A minibinder interface on dihydrofolate reductase

The binder covers a surface of dihydrofolate reductase from Actinomycetes where loops and short helical stretches bring together leucine, phenylalanine and proline side chains with positively charged lysine and arginine. It is a largely helical minibinder of 63 residues. Nothing here is measured: all structures and binding effects are computational predictions.

The target sequence is MSDASAATAPAVRIGLVWAEAHGGVIGAGGGMPWHVPEDLAHFKAVTLGAPVVMGRKTWDSLPERFRPLPGRANVVVTRQGDWAADGAQRAGSLDEALALAVDGAEAPGDALRVWVIGGGELFQQALPRADRLEVTELDLDVAGDAFAPERGPEWRVAAVEPAASGNEPRWHTSRSGVRYRFLTLER

The starting binder is MSVEEKIEKIEELLKDSGEYEEFEKFVEEKSKSGNPSDEELLELSFDFAYENDYFSYMKEFFD

Computed backbone of the complex, before any changes:
Amino acid sequence: MSDASAATAPAVRIGLVWAEAHGGVIGAGGGMPWHVPEDLAHFKAVTLGAPVVMGRKTWDSLPERFRPLPGRANVVVTRQGDWAADGAQRAGSLDEALALAVDGAEAPGDALRVWVIGGGELFQQALPRADRLEVTELDLDVAGDAFAPERGPEWRVAAVEPAASGNEPRWHTSRSGVRYRFLTLER
Amino acid sequence: MSVEEKIEKIEELLKDSGEYEEFEKFVEEKSKSGNPSDEELLELSFDFAYENDYFSYMKEFFD
Repeated sequence: MSDASAATAPAVRIGLVWAEAHGGVIGAGGGMPWHVPEDLAHFKAVTLGAPVVMGRKTWDSLPERFRPLPGRANVVVTRQGDWAADGAQRAGSLDEALALAVDGAEAPGDALRVWVIGGGELFQQALPRADRLEVTELDLDVAGDAFAPERGPEWRVAAVEPAASGNEPRWHTSRSGVRYRFLTLER
Repeated sequence: MSVEEKIEKIEELLKDSGEYEEFEKFVEEKSKSGNPSDEELLELSFDFAYENDYFSYMKEFFD
């Protein structure tokens, strides 16, 4: 249990974080078709201080003034070999992105947490390698063109906020009137 | 929207979300003059949003 073990530890722990409306909708037209500021606060709480990995379209969806996400190493996955942006590291693949996130990290202890933050294609690539999902469920019907990955039965709900009342789910209500809840899933 | 209209709408959003007191503290700490112009106040609101990951929340205020 020495500090040297942390320096030689092989594991990176991969988490995925997203918000979804009914039908698994996570985006429309390069954005999120809802306003739930409480979910943005949750996103910050989950990811701050850890590297974040995203696809190029997700990077492009951030307004320029909001790039890079502060307090986190930003890694962008793209096959465009000449792509570059201030505040981001480019990776040609998910494997390279994870390696870059590990190299930039100063997280001692058991494992480094890395968060994949979108989009849908990258979530699908990352899901088989993840051990944790932070999912915001929105009680909302919207049309979209990007979708959450399907997860198998091995994913167990480890936490729900607000906690359920018996078998009845409970919801927060956003200032926008949208009902939502946070789920932590593990395998 | 005008600068004034943007400020009014942003302040309403911050009050409704429970963030207004934190924003006021942020403005007091960061303001150059202690009495910011509307343009300075708007820019401070964007700085506050950046620090708090409110990117999609503020999206309508950017051209």

In each round a script mutates the reference, meaning the best design so far, and the variant is compared with it. Every mutation is in the binder.

The first round combines F55->W and S56->P, and the expectation is that they greatly strengthen binding. Both lie in the loop between binder helices 3 and 4. Tryptophan keeps the phenylalanine's contacts with target L62, F66 and L69 and exchanges L40 for P63. Proline rests against target M32 and L40, which serine only grazes, and binder Y57 gains a hydrogen bond to the backbone of target V36. A larger ring and a stiffer loop plausibly suit this nonpolar patch, although their contributions cannot be separated. Both mutations enter the reference.

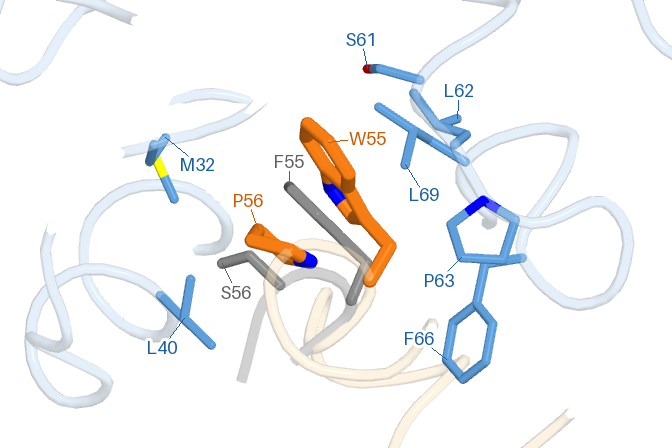
F55->W and S56->P near target M32, L40, L62, P63, F66 and L69, with old side chains gray, new ones orange and target residues blue. The close-ups each come from a single predicted structure, whose polar contacts are dashed; the description keeps to bonds found in a majority of the models.

M58->P, in helix 4, is predicted to strongly disfavor binding. Methionine lies against target F66, whereas the proline variant cannot be placed reliably on the target. Proline lacks a backbone amide hydrogen and may disturb the helix as well as remove that contact. The reference keeps M58.

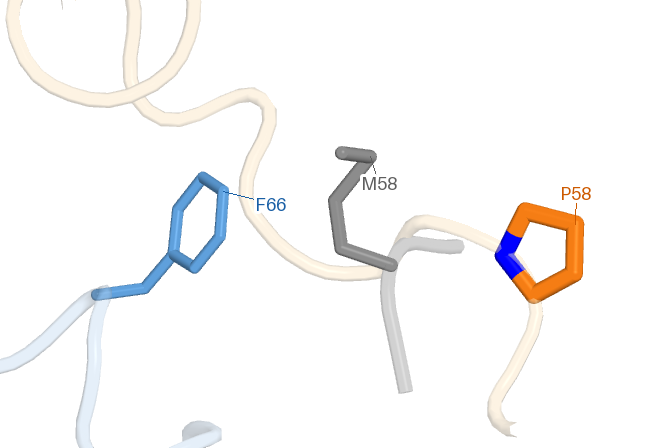
M58->P beside target F66, with the variant laid onto the reference pose.

Under Y50->L and E51->D, in helix 3, computed binding is far worse. Binder Y50 touches target F66, P68 and P70 and hydrogen-bonds to the P68 backbone, while the binder's E51 backbone bonds to target K44. The variant has no dependable bound arrangement and is dropped. Losing the tyrosine is a plausible cause, but aspartate also favors helices less than glutamate does.

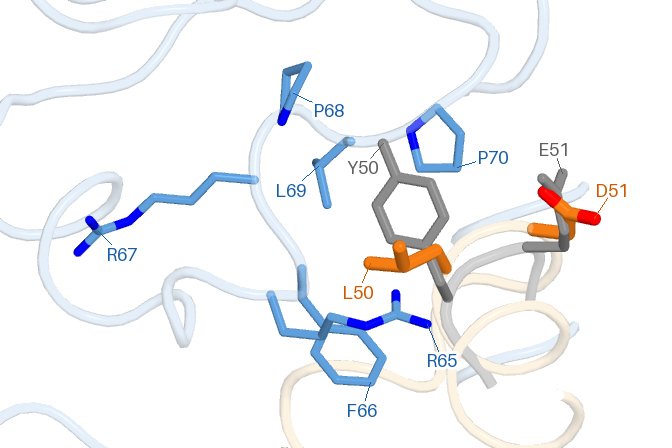
Y50->L and E51->D, superimposed on the reference pose, near target F66, P68 and P70.

The prediction for S17->A, in helix 1, is that it strengthens binding. Both side chains touch target P37, but alanine may better suit that nonpolar ring and its own helix. Elsewhere, binder D16 gains a hydrogen bond to target H35, and binder F62 reaches target P63. A17 is carried forward.

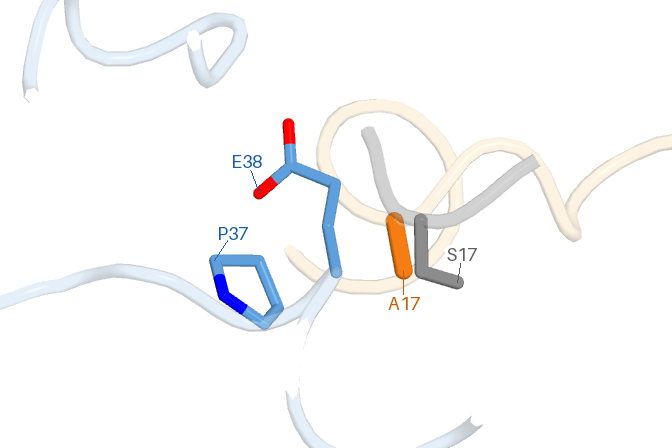
S17->A beside target P37 and E38.

Together, E43->N in helix 3 and F62->L in helix 4 disfavor binding in the model. The salt bridge from binder E43 to target R65 gives way to a backbone hydrogen bond, while leucine retains the phenylalanine's contacts with target P63, R65 and F66. Helix 1 also loses contacts with target H35, P37 and R175. The missing charge is a reasonable suspect, though it is not isolated here. Neither mutation is kept.

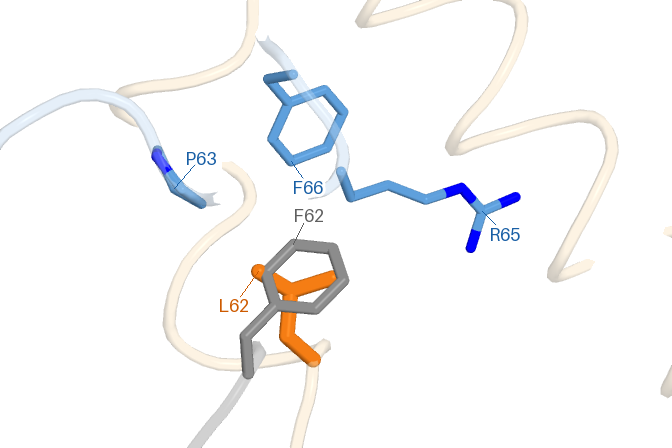
F62->L beside target P63, R65 and F66.

With E43->Y and D53->L, predicted binding is much poorer. In the reference, E43 pairs with target R65, and loop residue D53 pairs with target R72 while touching target F43. No trustworthy complex emerges for the variant, perhaps because both arginines lose their acidic partner at these positions. The reference stands.

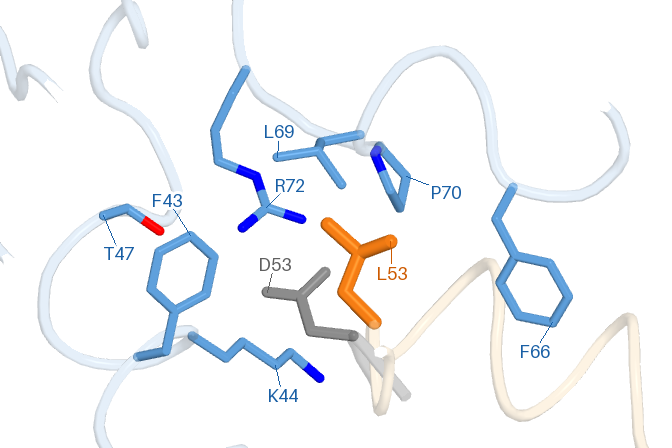
D53->L near target F43, K44 and R72, with the variant overlaid on the reference pose.

Y50->A alone is expected to weaken binding greatly. Alanine still touches target F66 but loses P70 and the hydrogen bond to the P68 backbone. This isolates the value of the tyrosine, whose ring probably covers the target loop while holding its hydroxyl against the backbone. Y50 stays.

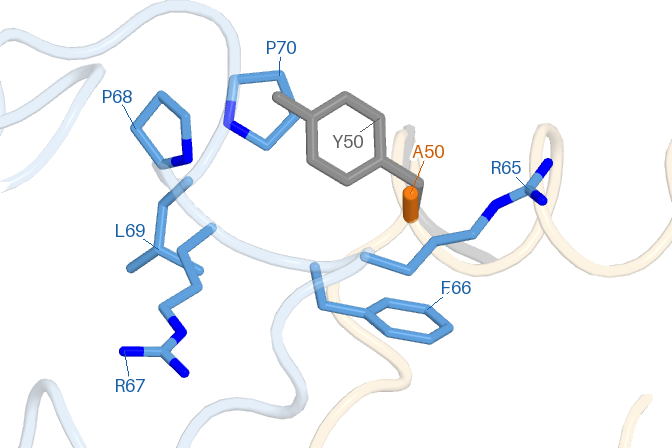
Y50->A beside target F66, P68 and P70.

L13->F and A17->S, both in helix 1, are computed to disfavor binding. Phenylalanine adds target H35 to the leucine's contact with target P37, and serine, like alanine, touches P37. Binder K59 gains contacts with target S61 and P63, but binder D16 loses its bond to target H35. Reversing the earlier alanine gain may explain the decline, so the effect of F13 remains uncertain. The pair is discarded.

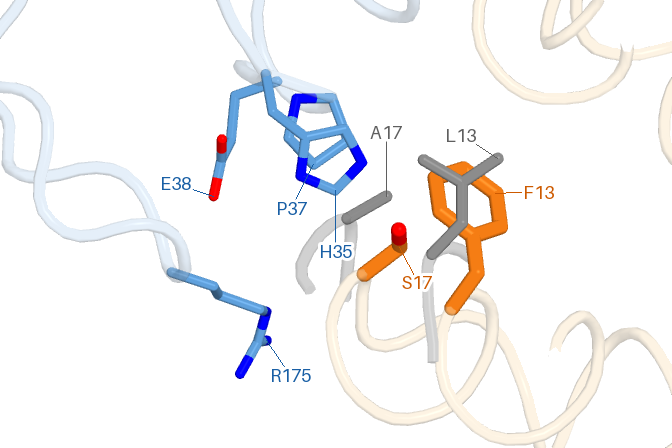
L13->F and A17->S near target H35, P37, E38 and R175.

Under E43->N alone, modelled binding is worse. A backbone hydrogen bond again replaces the salt bridge to target R65, with no other contacts changing. A neutral amide appears to be a poor substitute for a carboxylate here, which could also account for the earlier decline alongside F62->L. The reference retains E43.

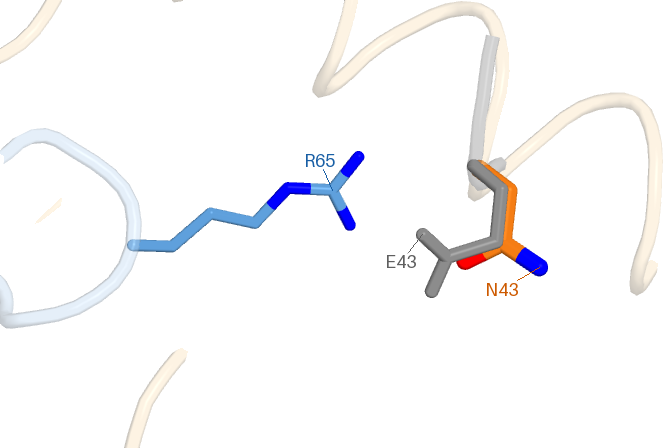
E43->N beside target R65.

The expectation for Y50->A with Y54->L is that binding weakens sharply. Alanine again keeps target F66 while losing P68 and P70, and loop residue L54 only brushes target L40, against which the tyrosine rests. Because Y50->A is very costly by itself, the result says little about L54. The variant is set aside.

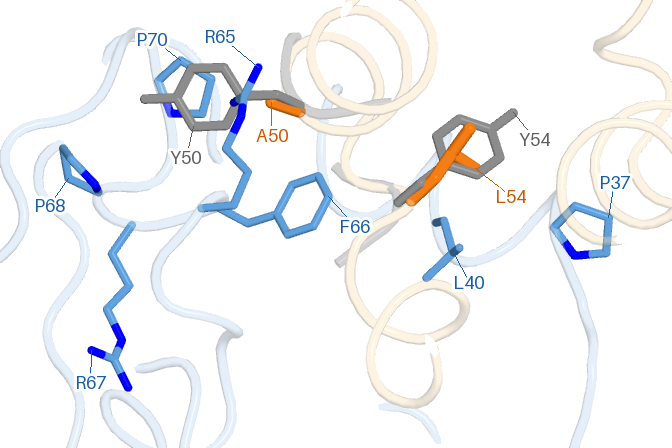
Y50->A and Y54->L near target L40, F66, P68 and P70.

D47->E in helix 3 and Y57->L in the loop are predicted to disfavor binding heavily. Glutamate preserves the charge yet loses the aspartate's salt bridge to target R65, suggesting that length matters too. Leucine keeps target H35, P37 and L40 but gives up M32 and V36, including the backbone hydrogen bond. Either loss could contribute, and neither mutation is adopted.

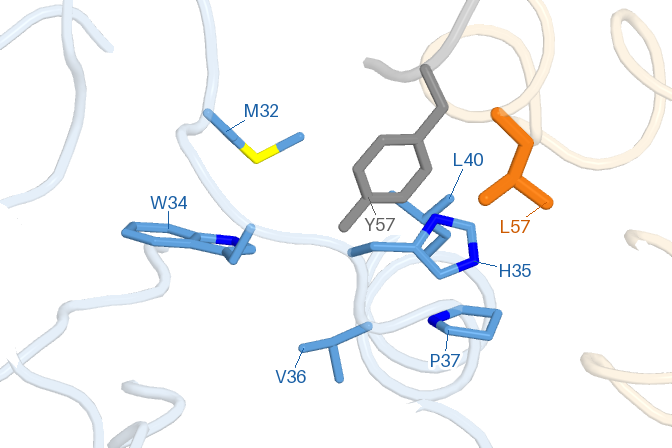
Y57->L among target M32, H35, V36, P37 and L40.

With L13->I and Y50->Q, computed binding is far worse. Isoleucine fails to hold the leucine's contact with target P37. Glutamine still touches target F66 and P70, but hydrogen-bonds to R65 instead of the P68 backbone. A flexible amide may be unable to replace the tyrosine's ring and hydroxyl, although I13 may share the blame. The reference is unchanged.

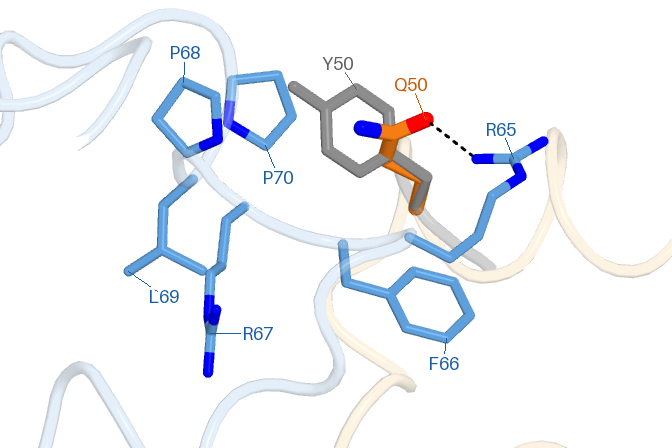
Y50->Q beside target R65, F66, P68 and P70.

Y50->M with Y57->M is expected to weaken binding severely. The tyrosines bond to the backbones of target P68 and V36, respectively, and methionine offers neither a hydroxyl nor a flat ring. This is a plausible explanation, but the variant's placement is too uncertain to reveal new contacts. Both tyrosines remain.

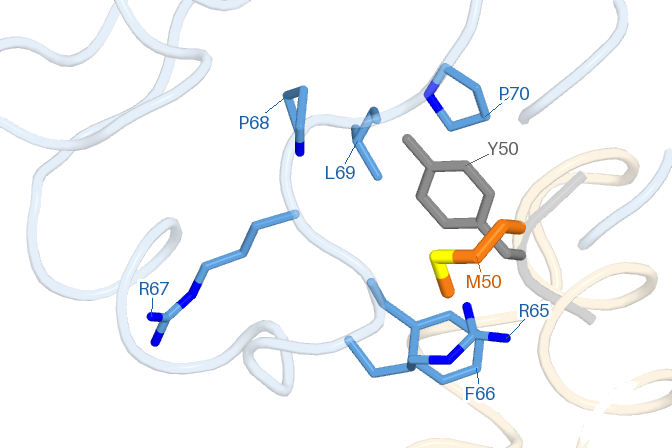
Y50->M, laid onto the reference pose, near target F66, P68 and P70.

Y57->I by itself strongly disfavors binding in the model. Isoleucine touches only target H35, losing M32, V36, P37, L40 and the backbone hydrogen bond, and binder W55 loses target L69. A short, branched side chain apparently cannot span the surface that tyrosine covers, consistent with the leucine and methionine variants. The reference keeps Y57.

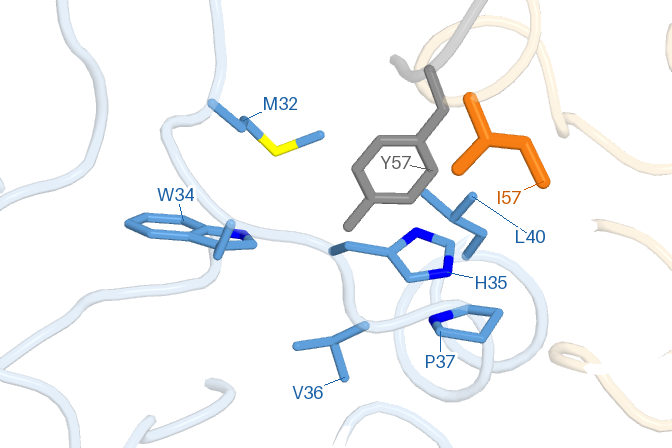
Y57->I among target M32, H35, V36, P37 and L40.

Under Y54->L and F62->L, predicted binding is better. The leucines retain their predecessors' partners: target L40 for position 54, and target P63, R65 and F66 for position 62. Binder W55 picks up target P63 and binder Y57 adds a bond to the target W34 backbone, while binder K15 loses its backbone bond to target R175. Smaller side chains may let the loop settle more closely, but neither mutation can be credited alone. Both are kept.

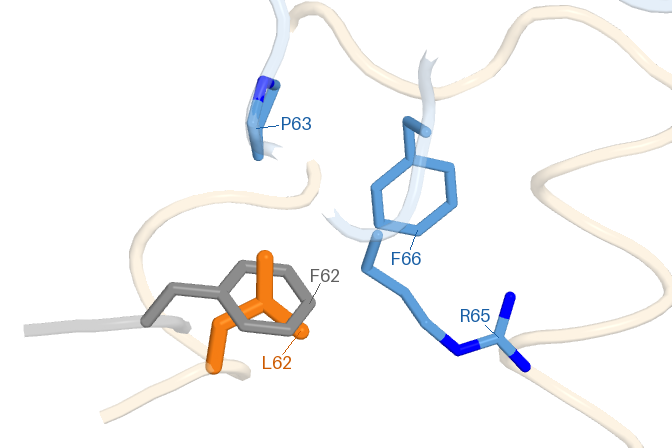
F62->L next to target P63, R65 and F66.

The best design overall carries S17->A, Y54->L, F55->W, S56->P and F62->L. It has a confidently modelled interface and is predicted to bind far better than the starting binder.

Its sequence is MSVEEKIEKIEELLKDAGEYEEFEKFVEEKSKSGNPSDEELLELSFDFAYENDLWPYMKEFLD

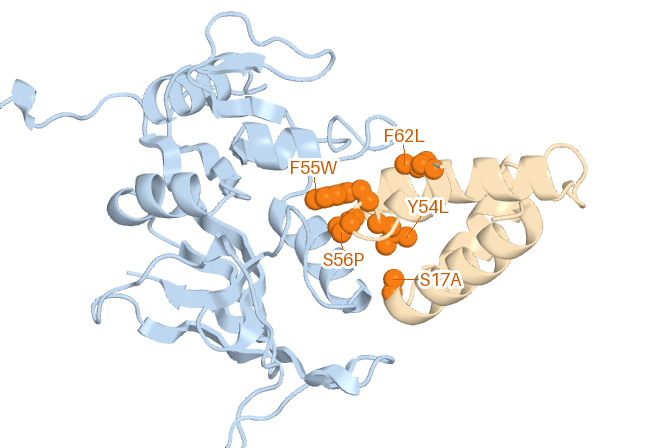
The final complex, with the target pale blue, the binder pale orange and side chains that differ from the start as orange spheres.

On this target, the predictions favor tyrosines at binder positions 50 and 57, each combining nonpolar contact with hydrogen bonding to the target backbone. Between them, W55 and P56 are favored as a pair, covering the patch around target M32, L40, L62 and F66. Alanine suits position 17 opposite target P37, and leucines together suit positions 54 and 62, so some nonpolar contacts need no aromatic ring.

The predictions also favor acidic partners for the target's arginines: binder E43 and D47 for R65, and binder D53 for R72, although only E43 is tested alone. They argue against removing those salt bridges, putting proline at position 58, or replacing Y50 or Y57 with the aliphatic or amide side chains tried here.